# Mutating a nanobody against formate dehydrogenase subunit delta

The target is the delta subunit of formate dehydrogenase from Gammaproteobacteria, and the binder is a 115-residue nanobody. Every structure and every effect on binding described here comes from computation rather than experiment.

Target sequence: MANEQRSSLTYMANQIADNLRHGATSEEAAVEQIHNHMEKFWARPMKRRIVADLDTTAAELDPLARRAVERLATKHA

Starting design: QVQLQESGGGLVQPGGSLRLSCAASGSVSSISLTGWYRQPPGKQREWVATILADGKIYYADSVKGRFAISRDNAKNTVYLQMNDLKPEDTAVYYCNAIGPGGVSWGQGTQVTVSS

Folding the sequences together gives this model.
Amino acid sequence: MANEQRSSLTYMANQIADNLRHGATSEEAAVEQIHNHMEKFWARPMKRRIVADLDTTAAELDPLARRAVERLATKHA
Amino acid sequence: QVQLQESGGGLVQPGGSLRLSCAASGSVSSISLTGWYRQPPGKQREWVATILADGKIYYADSVKGRFAISRDNAKNTVYLQMNDLKPEDTAVYYCNAIGPGGVSWGQGTQVTVSS
């Protein structure tokens, strides 16, 4: 694909999952790595938005990315 | 916005080496992750290696020990050093980067490993 950019938070989360899942020793470890990446590198408004949209975007999220976002939601509850 | 340009592909014999470059421009200071992917002929794109902004590095099992990812922050360039190349490494190689504007992909560079 030629020089393409996507700005949706769902797409970003899925790409994080795609980059991190294979280096982890288990699915639980992958979820932790994805979650920690979002915590470390995403701005607070981005984290709030993906959590706020979870009910409507969950089907579009990679299963590991969805679990990481659910962890974000629990931590900030 | 972040723009990415891959380079360094080519034709190489088995056992040979190539170094791919992924040069980033635009809003590069906020890139949190750069990844390398490849698409073999007739197959789906597959993940190869990742470097995080904090320096953590991950590799696919199929390339571990043969490929090395690195970053030159002065040039805003991520490299993929590919050693001991095999015919199975033949693919179009793409980089992507995740930053504040979203995910950017490069155009791809062809790597062909053949006698």

Both chains are numbered sequentially, without an antibody numbering scheme. The nanobody lies across a mostly helical surface, using its framework as well as its three CDR loops. In the middle, binder Tyr37, Thr50 and Asn96 hydrogen-bond to a polar patch formed by target Gln15, Asp18 and Asn19. To one side, CDR1 and CDR2 meet target Leu20, His37, Lys40 and Phe41. To the other, binder Val103 and Trp105 pair backbone to backbone with target Arg6 and Glu4.

Each step mutates the best design so far, called the template, and is judged against it.

## Step 1: I98V, G101A and G102W

Together, the CDR3 mutations I98V, G101A and G102W lower predicted affinity. In the template, binder Ile98 rests against target Gln15 and Ile16, while both glycines skim the target around Gln5 and Ser7. The variant cannot be placed reliably. Tryptophan may be too bulky, or the loop may need glycine's flexibility, but no single mutation can be blamed. The starting design remains the template.

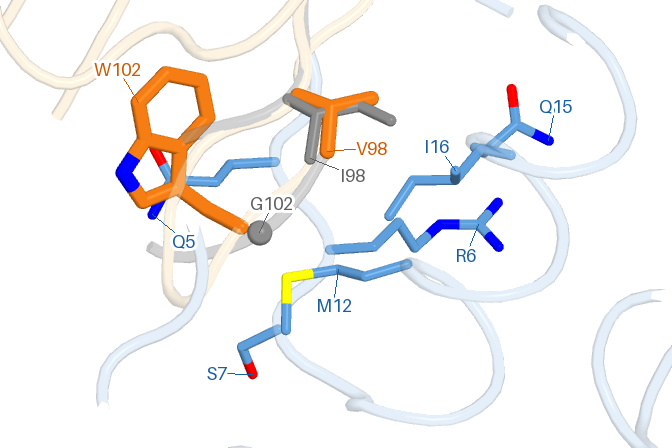
G102W and I98V near target Gln5, Arg6, Met12, Gln15 and Ile16, with old side chains gray, new ones orange and target residues blue. Here and below, any dashes link polar atoms that lie close in one sampled model; some don't hold up in repeat predictions, and the text doesn't count them.

## Step 2: N96Y

N96Y, at the base of CDR3, is predicted to destabilize the complex severely. Binder Asn96 hydrogen-bonds to target Gln15, a natural pairing of two amides. With tyrosine no dependable binding mode emerges, probably because the long ring cannot reproduce that bond and crowds the polar centre. Asparagine stays.

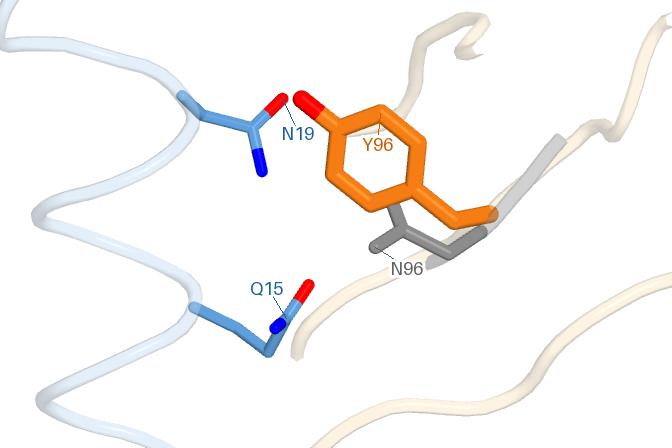
N96Y laid onto the template's pose, beside target Gln15 and Asn19.

## Step 3: D54L

The CDR2 mutation D54L leaves predicted affinity about the same. Binder Asp54 forms a salt bridge with target Lys40; leucine instead leans against that lysine, and binder Tyr58 gains a hydrogen bond to target Gln33. The new contacts seem to offset the lost charge pair, so a negative charge is apparently dispensable. The template keeps Asp54.

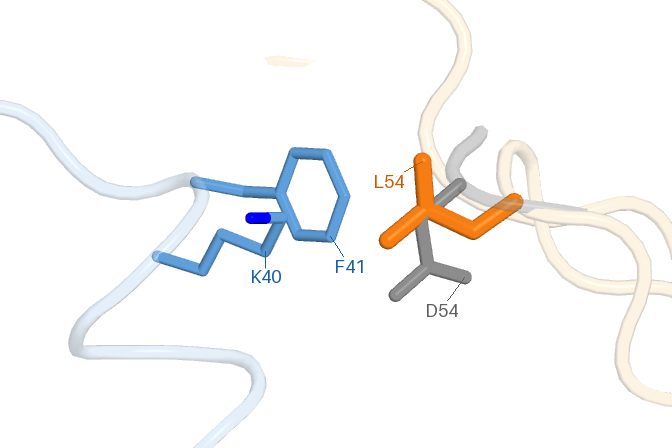
D54L beside target Lys40 and Phe41.

## Step 4: P100L

With P100L in CDR3, the nanobody is expected to be a stronger binder. The proline has no lasting contact with the target, whereas leucine reaches target Met46. An aliphatic side chain suits methionine's flexible, nonpolar surface, and that added contact is the likely benefit, though releasing proline's backbone constraint could also matter. Leu100 enters the template.

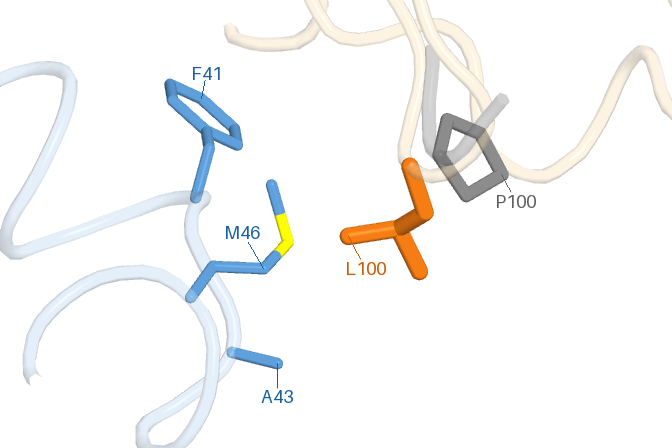
P100L with target Phe41, Ala43 and Met46.

## Step 5: D54R

D54R brings a large predicted loss and is dropped. It replaces the binder's salt-bridge partner for target Lys40 with a long, positive side chain, and the resulting pose is uncertain. Since neutral leucine is tolerated here, repulsion from the lysine or arginine's length explains the result better than the missing salt bridge does.

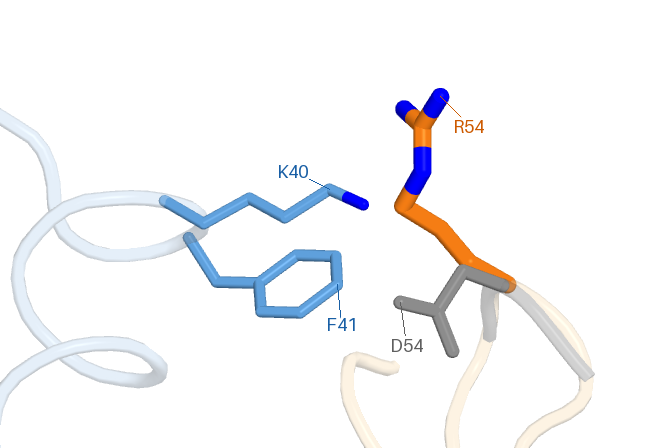
D54R superimposed on the template's pose, near target Lys40 and Phe41.

## Step 6: L52P

Predicted affinity is essentially unchanged by L52P in CDR2. Proline gives up the leucine's contact with target Leu20, and binder Tyr37 and Trp47 lose their packing against target Asn19. In exchange, binder Leu33 meets target Ile16, and binder Asp54 settles against target Lys40 and Phe41. It looks like an even trade, and Leu52 is retained.

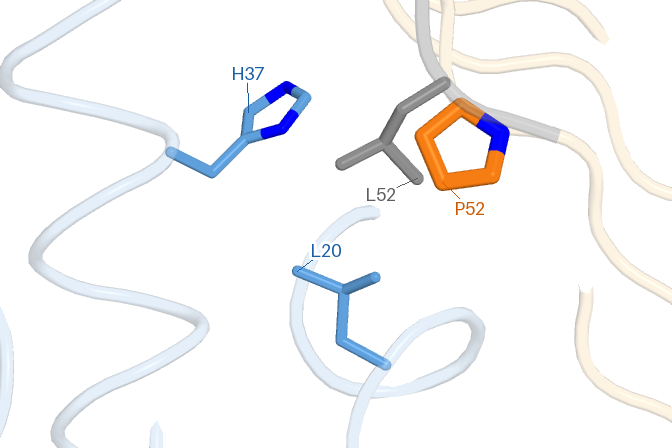
L52P near target Leu20 and His37.

## Step 7: T34V

T34V, in CDR1, is predicted to stabilize the complex. Neither residue touches the target consistently, so the contacts do not explain this. Valine keeps threonine's branched shape while swapping a hydroxyl for a methyl, which might improve the nanobody's own packing next to Leu33. Val34 is carried forward.

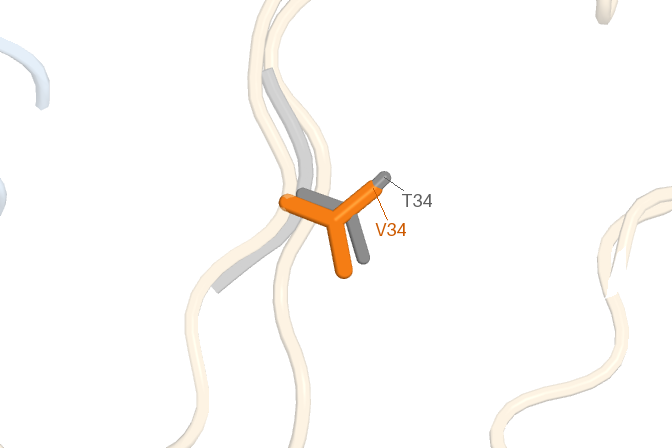
T34V in the binder, with no target residue close enough to be drawn.

## Step 8: V103I

Predicted affinity decreases sharply with V103I in CDR3. Locally little changes: isoleucine keeps the backbone pairing with target Arg6 and still lies against target Tyr11, Met12 and Gln15.

The differences appear in the polar centre. Binder Asn96 loses its hydrogen bond to target Gln15, and binder Thr50 loses its bond to the backbone of target Asn19. Binder Tyr37 picks up a bond to Gln15 but no longer packs against Asn19. The extra carbon may wedge a snug site open enough to shift this network. Val103 stays.

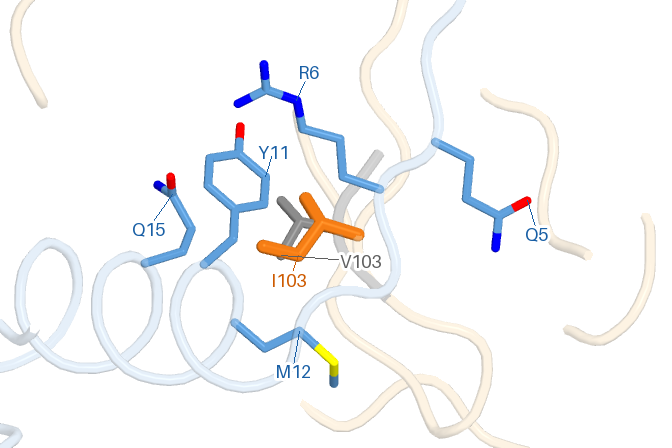
V103I among target Gln5, Arg6, Tyr11, Met12 and Gln15.

## Step 9: L33T

The CDR1 variant L33T is expected to be a much weaker binder. Binder Leu33 spans target Asn19 and His37. The shorter threonine reaches only Asn19, and binder Tyr37 also loses its packing on that asparagine. The position seems to need enough nonpolar length to bridge both target residues, so the template is unchanged.

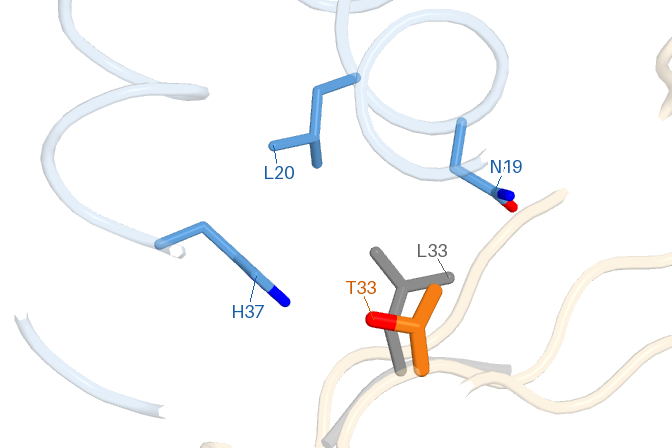
L33T facing target Asn19, Leu20 and His37.

## Step 10: S32I

Next door in CDR1, S32I gives a far lower predicted affinity. Binder Ser32 hydrogen-bonds to target His37 and sits against target Phe41. Isoleucine touches both rings but loses the bond, and a new contact between binder Asp54 and target Phe41 does not compensate. A bulky, branched group may fit poorly here, with the missing hydrogen bond a possible further cost. The mutation is discarded.

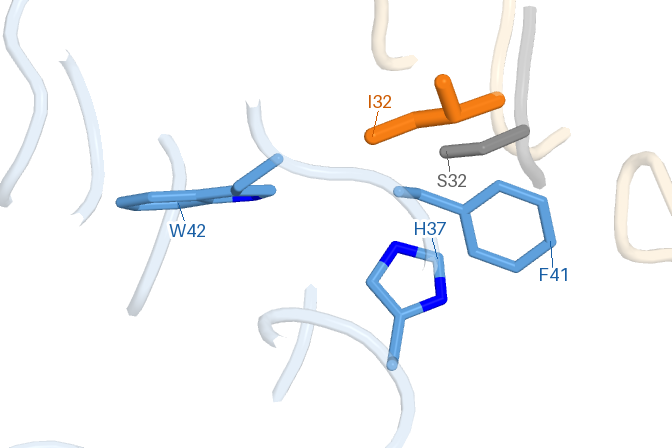
S32I beside target His37, Phe41 and Trp42.

## Step 11: L33M

L33M produces neither a clear predicted gain nor a loss. Methionine preserves the contacts with target Asn19 and His37 and extends to target Ile16 and Leu20. This supports the idea that nonpolar reach matters, although the wider contact may be offset by the cost of ordering a more flexible chain. Leu33 remains in the template.

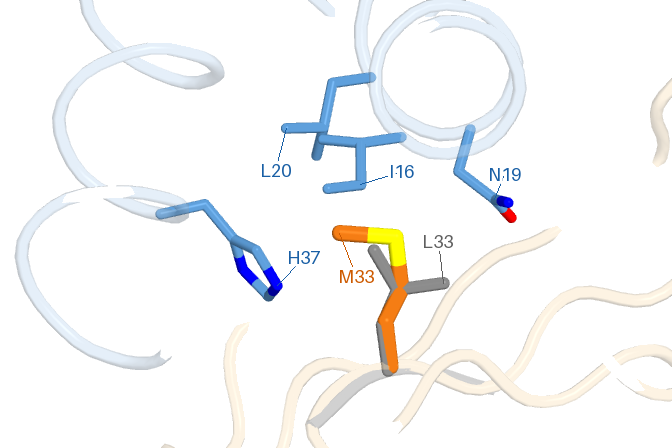
L33M with target Ile16, Asn19, Leu20 and His37.

## Step 12: T50A, G99L and L100D

Combining T50A in CDR2 with G99L and L100D in CDR3 is predicted to destabilize the complex greatly. No trustworthy pose results, and each mutation is a plausible cause. Alanine lacks the hydroxyl that binder Thr50 offers to target Asn19. Leucine adds bulk where binder Gly99 only grazes target Met12, and aspartate puts a charge where binder Leu100 meets target Met46. None is kept.

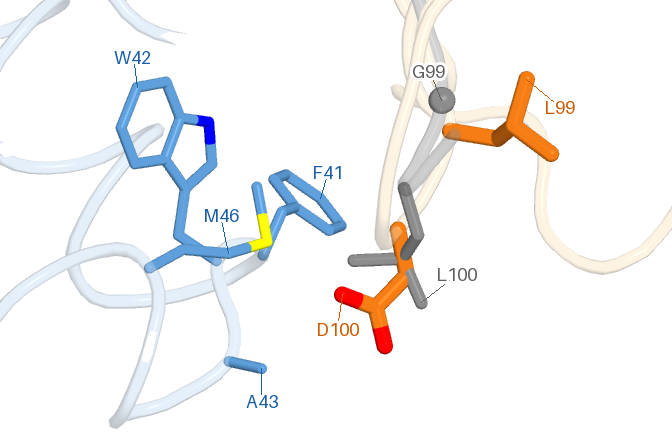
L100D and G99L near target Phe41, Trp42, Ala43 and Met46.

## Step 13: L33S

With L33S, predicted affinity is much lower, and leucine is retained. The variant has no well-defined position on the target, but serine is presumably too short and polar to fill the space between target Asn19 and His37. Binder position 33 thus accepts leucine or methionine, while both small hydroxyl residues fare badly.

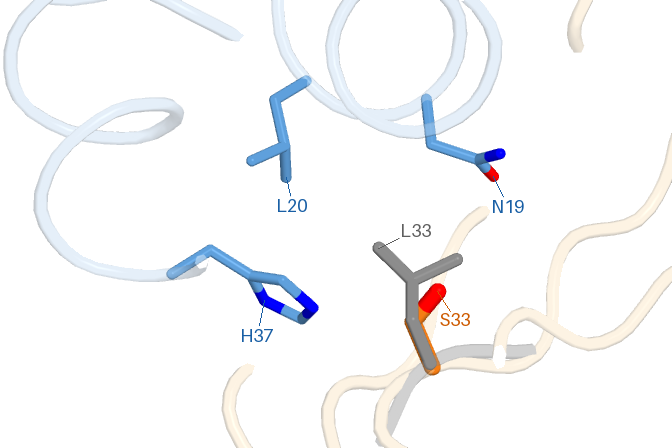
L33S overlaid on the template's pose, with target Asn19, Leu20 and His37.

## Step 14: I98V

On its own, I98V increases predicted affinity. Valine still contacts target Gln15 and Ile16, and its neighbours gain: binder Leu33 reaches Ile16, binder Tyr37 hydrogen-bonds to Gln15, and binder Asn96 packs against that glutamine. Trimming one carbon may let the target helix seat more closely.

Val98 joins the template. The predicted loss in step 1 now looks more likely to stem from the glycine replacements, though the template has changed in between.

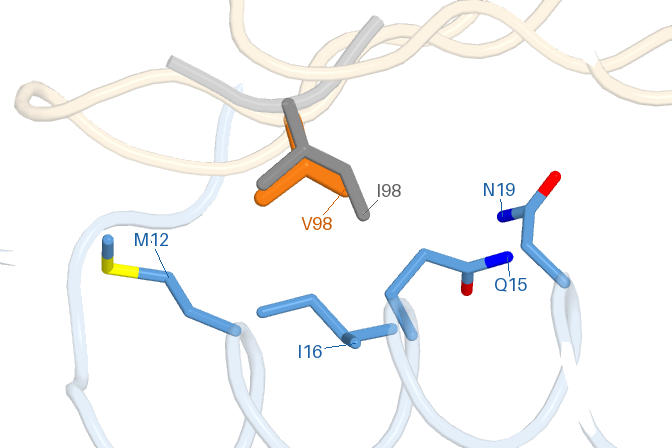
I98V against target Met12, Gln15, Ile16 and Asn19.

## Step 15: S32G, K56P and G101Y

S32G, K56P and G101Y, one in each CDR, together yield a predicted gain. Binder Gly32 gives up serine's hydrogen bond and only brushes target His37 and Phe41. Binder position 56 has no stable target contact before or after. Binder Tyr101 makes a hydrogen bond to target Gln5 that the glycine lacked, using its backbone rather than its ring hydroxyl.

Packing also spreads, with binder Tyr58 meeting target Gln33, binder Val98 meeting target Met12, and binder Leu100 meeting target Trp42. Exchanging glycines and prolines alters backbone freedom, so the loops may have resettled, but the credit cannot be divided. All three mutations go forward.

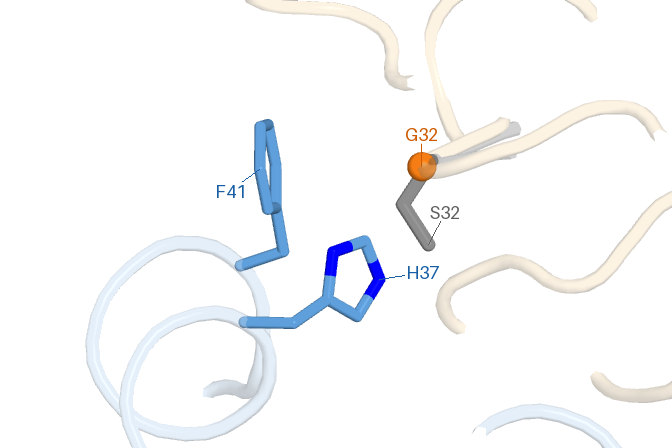
S32G beside target His37 and Phe41.

## Step 16: L100R

L100R is expected to make a far weaker binder. Binder Leu100 now lies against target Trp42 and Met46, and with arginine the complex cannot be modelled with confidence. Burying a charged group on this nonpolar patch is probably costly, and the added length may also be hard to house. Leucine stays.

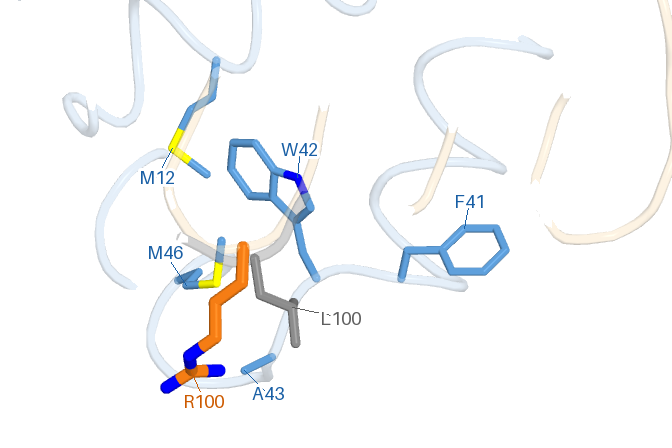
L100R laid onto the template's pose, near target Met12, Phe41, Trp42, Ala43 and Met46.

## Step 17: Y58F

Y58F, in CDR2, makes no appreciable difference to predicted affinity. Phenylalanine covers target Leu20 and Gln33 just as tyrosine does, which suggests that the ring supplies the useful contact and the hydroxyl adds little. The template keeps Tyr58.

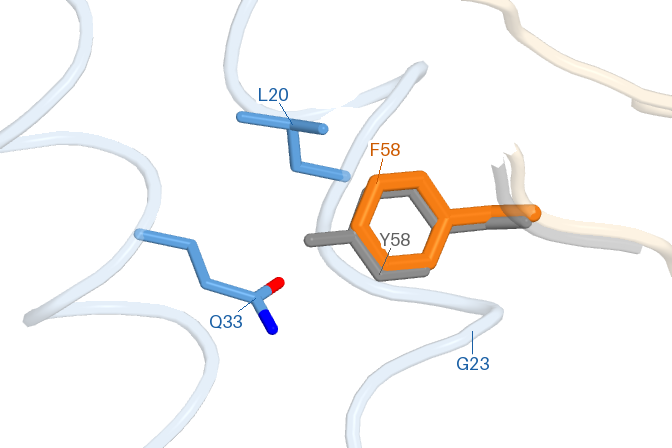
Y58F with target Leu20, Gly23 and Gln33.

## Step 18: L100F

Predicted affinity decreases with L100F. The ring keeps leucine's contact with target Met46 but trades target Trp42 for Ala43, and binder Val98 loses touch with target Met12. Being hydrophobic is apparently not enough: the larger, flat side chain seems to sit differently and disturb the rest of CDR3. Leu100 is retained.

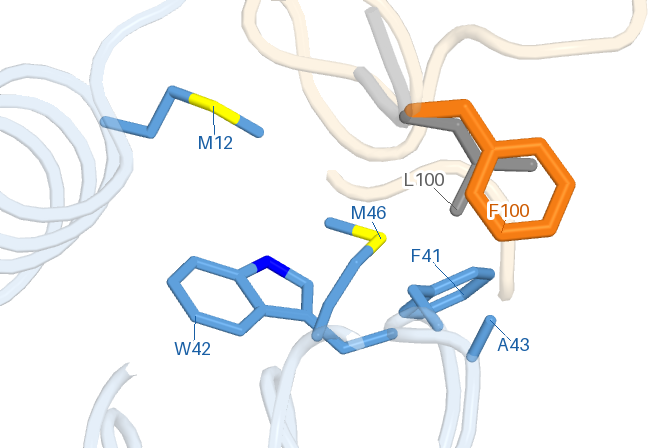
L100F among target Met12, Phe41, Trp42, Ala43 and Met46.

## Step 19: L52Y

L52Y causes a large predicted loss and is not adopted. In this template, binder Leu52 makes only glancing contact with target Leu20 and His37, and the tyrosine variant finds no reliable pose. Given that proline is tolerated in step 6, the position probably contributes little directly but lacks room for a large ring.

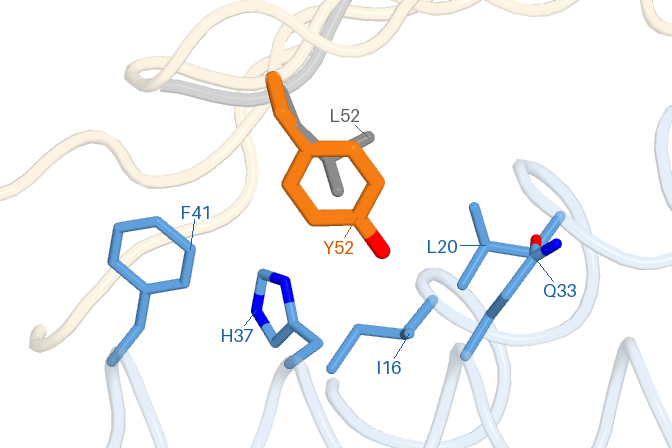
L52Y near target Ile16, Leu20, Gln33, His37 and Phe41.

## The final design and what the target favors

The best design is the template from step 15, carrying S32G, T34V, K56P, I98V, P100L and G101Y. Its predicted affinity is far higher than that of the starting design, and its interface is modelled with confidence.

Final design: QVQLQESGGGLVQPGGSLRLSCAASGSVSSIGLVGWYRQPPGKQREWVATILADGPIYYADSVKGRFAISRDNAKNTVYLQMNDLKPEDTAVYYCNAVGLYGVSWGQGTQVTVSS

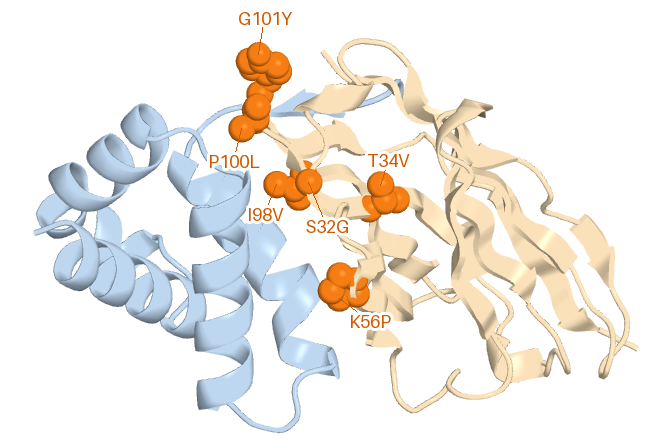
The whole final complex, with the target pale blue, the binder pale orange and side chains that differ from the start as orange spheres.

The predictions favor an intact polar centre, with binder Tyr37, Trp47, Thr50 and Asn96 hydrogen-bonding to the patch of target Gln15, Asp18 and Asn19. Alongside it, the modelled interface retains the backbone pairing of binder Val103 and Trp105 with the target's N-terminal strand.

Around that centre, they favor nonpolar side chains of closely matched size. Valine does better than isoleucine at binder positions 98 and 103, both facing the helix that carries target Met12 and Gln15. Binder position 33 needs the reach of leucine or methionine to span target Asn19 and His37, and leucine is the best residue tried at position 100, against target Trp42 and Met46. Either tyrosine or phenylalanine serves at binder position 58, and either aspartate or leucine at 54. Binder Val34 helps without a steady target contact, while Gly32, Pro56 and Tyr101 are supported only as a set.

On the binder, the predictions argue against arginine at 54 or 100, small polar residues at 33, isoleucine at 32, and aromatic rings at 52, 96 or 100. Added bulk near the centre is never a predicted gain in these steps; the favored design fits that region closely and extends its nonpolar contact at the edge.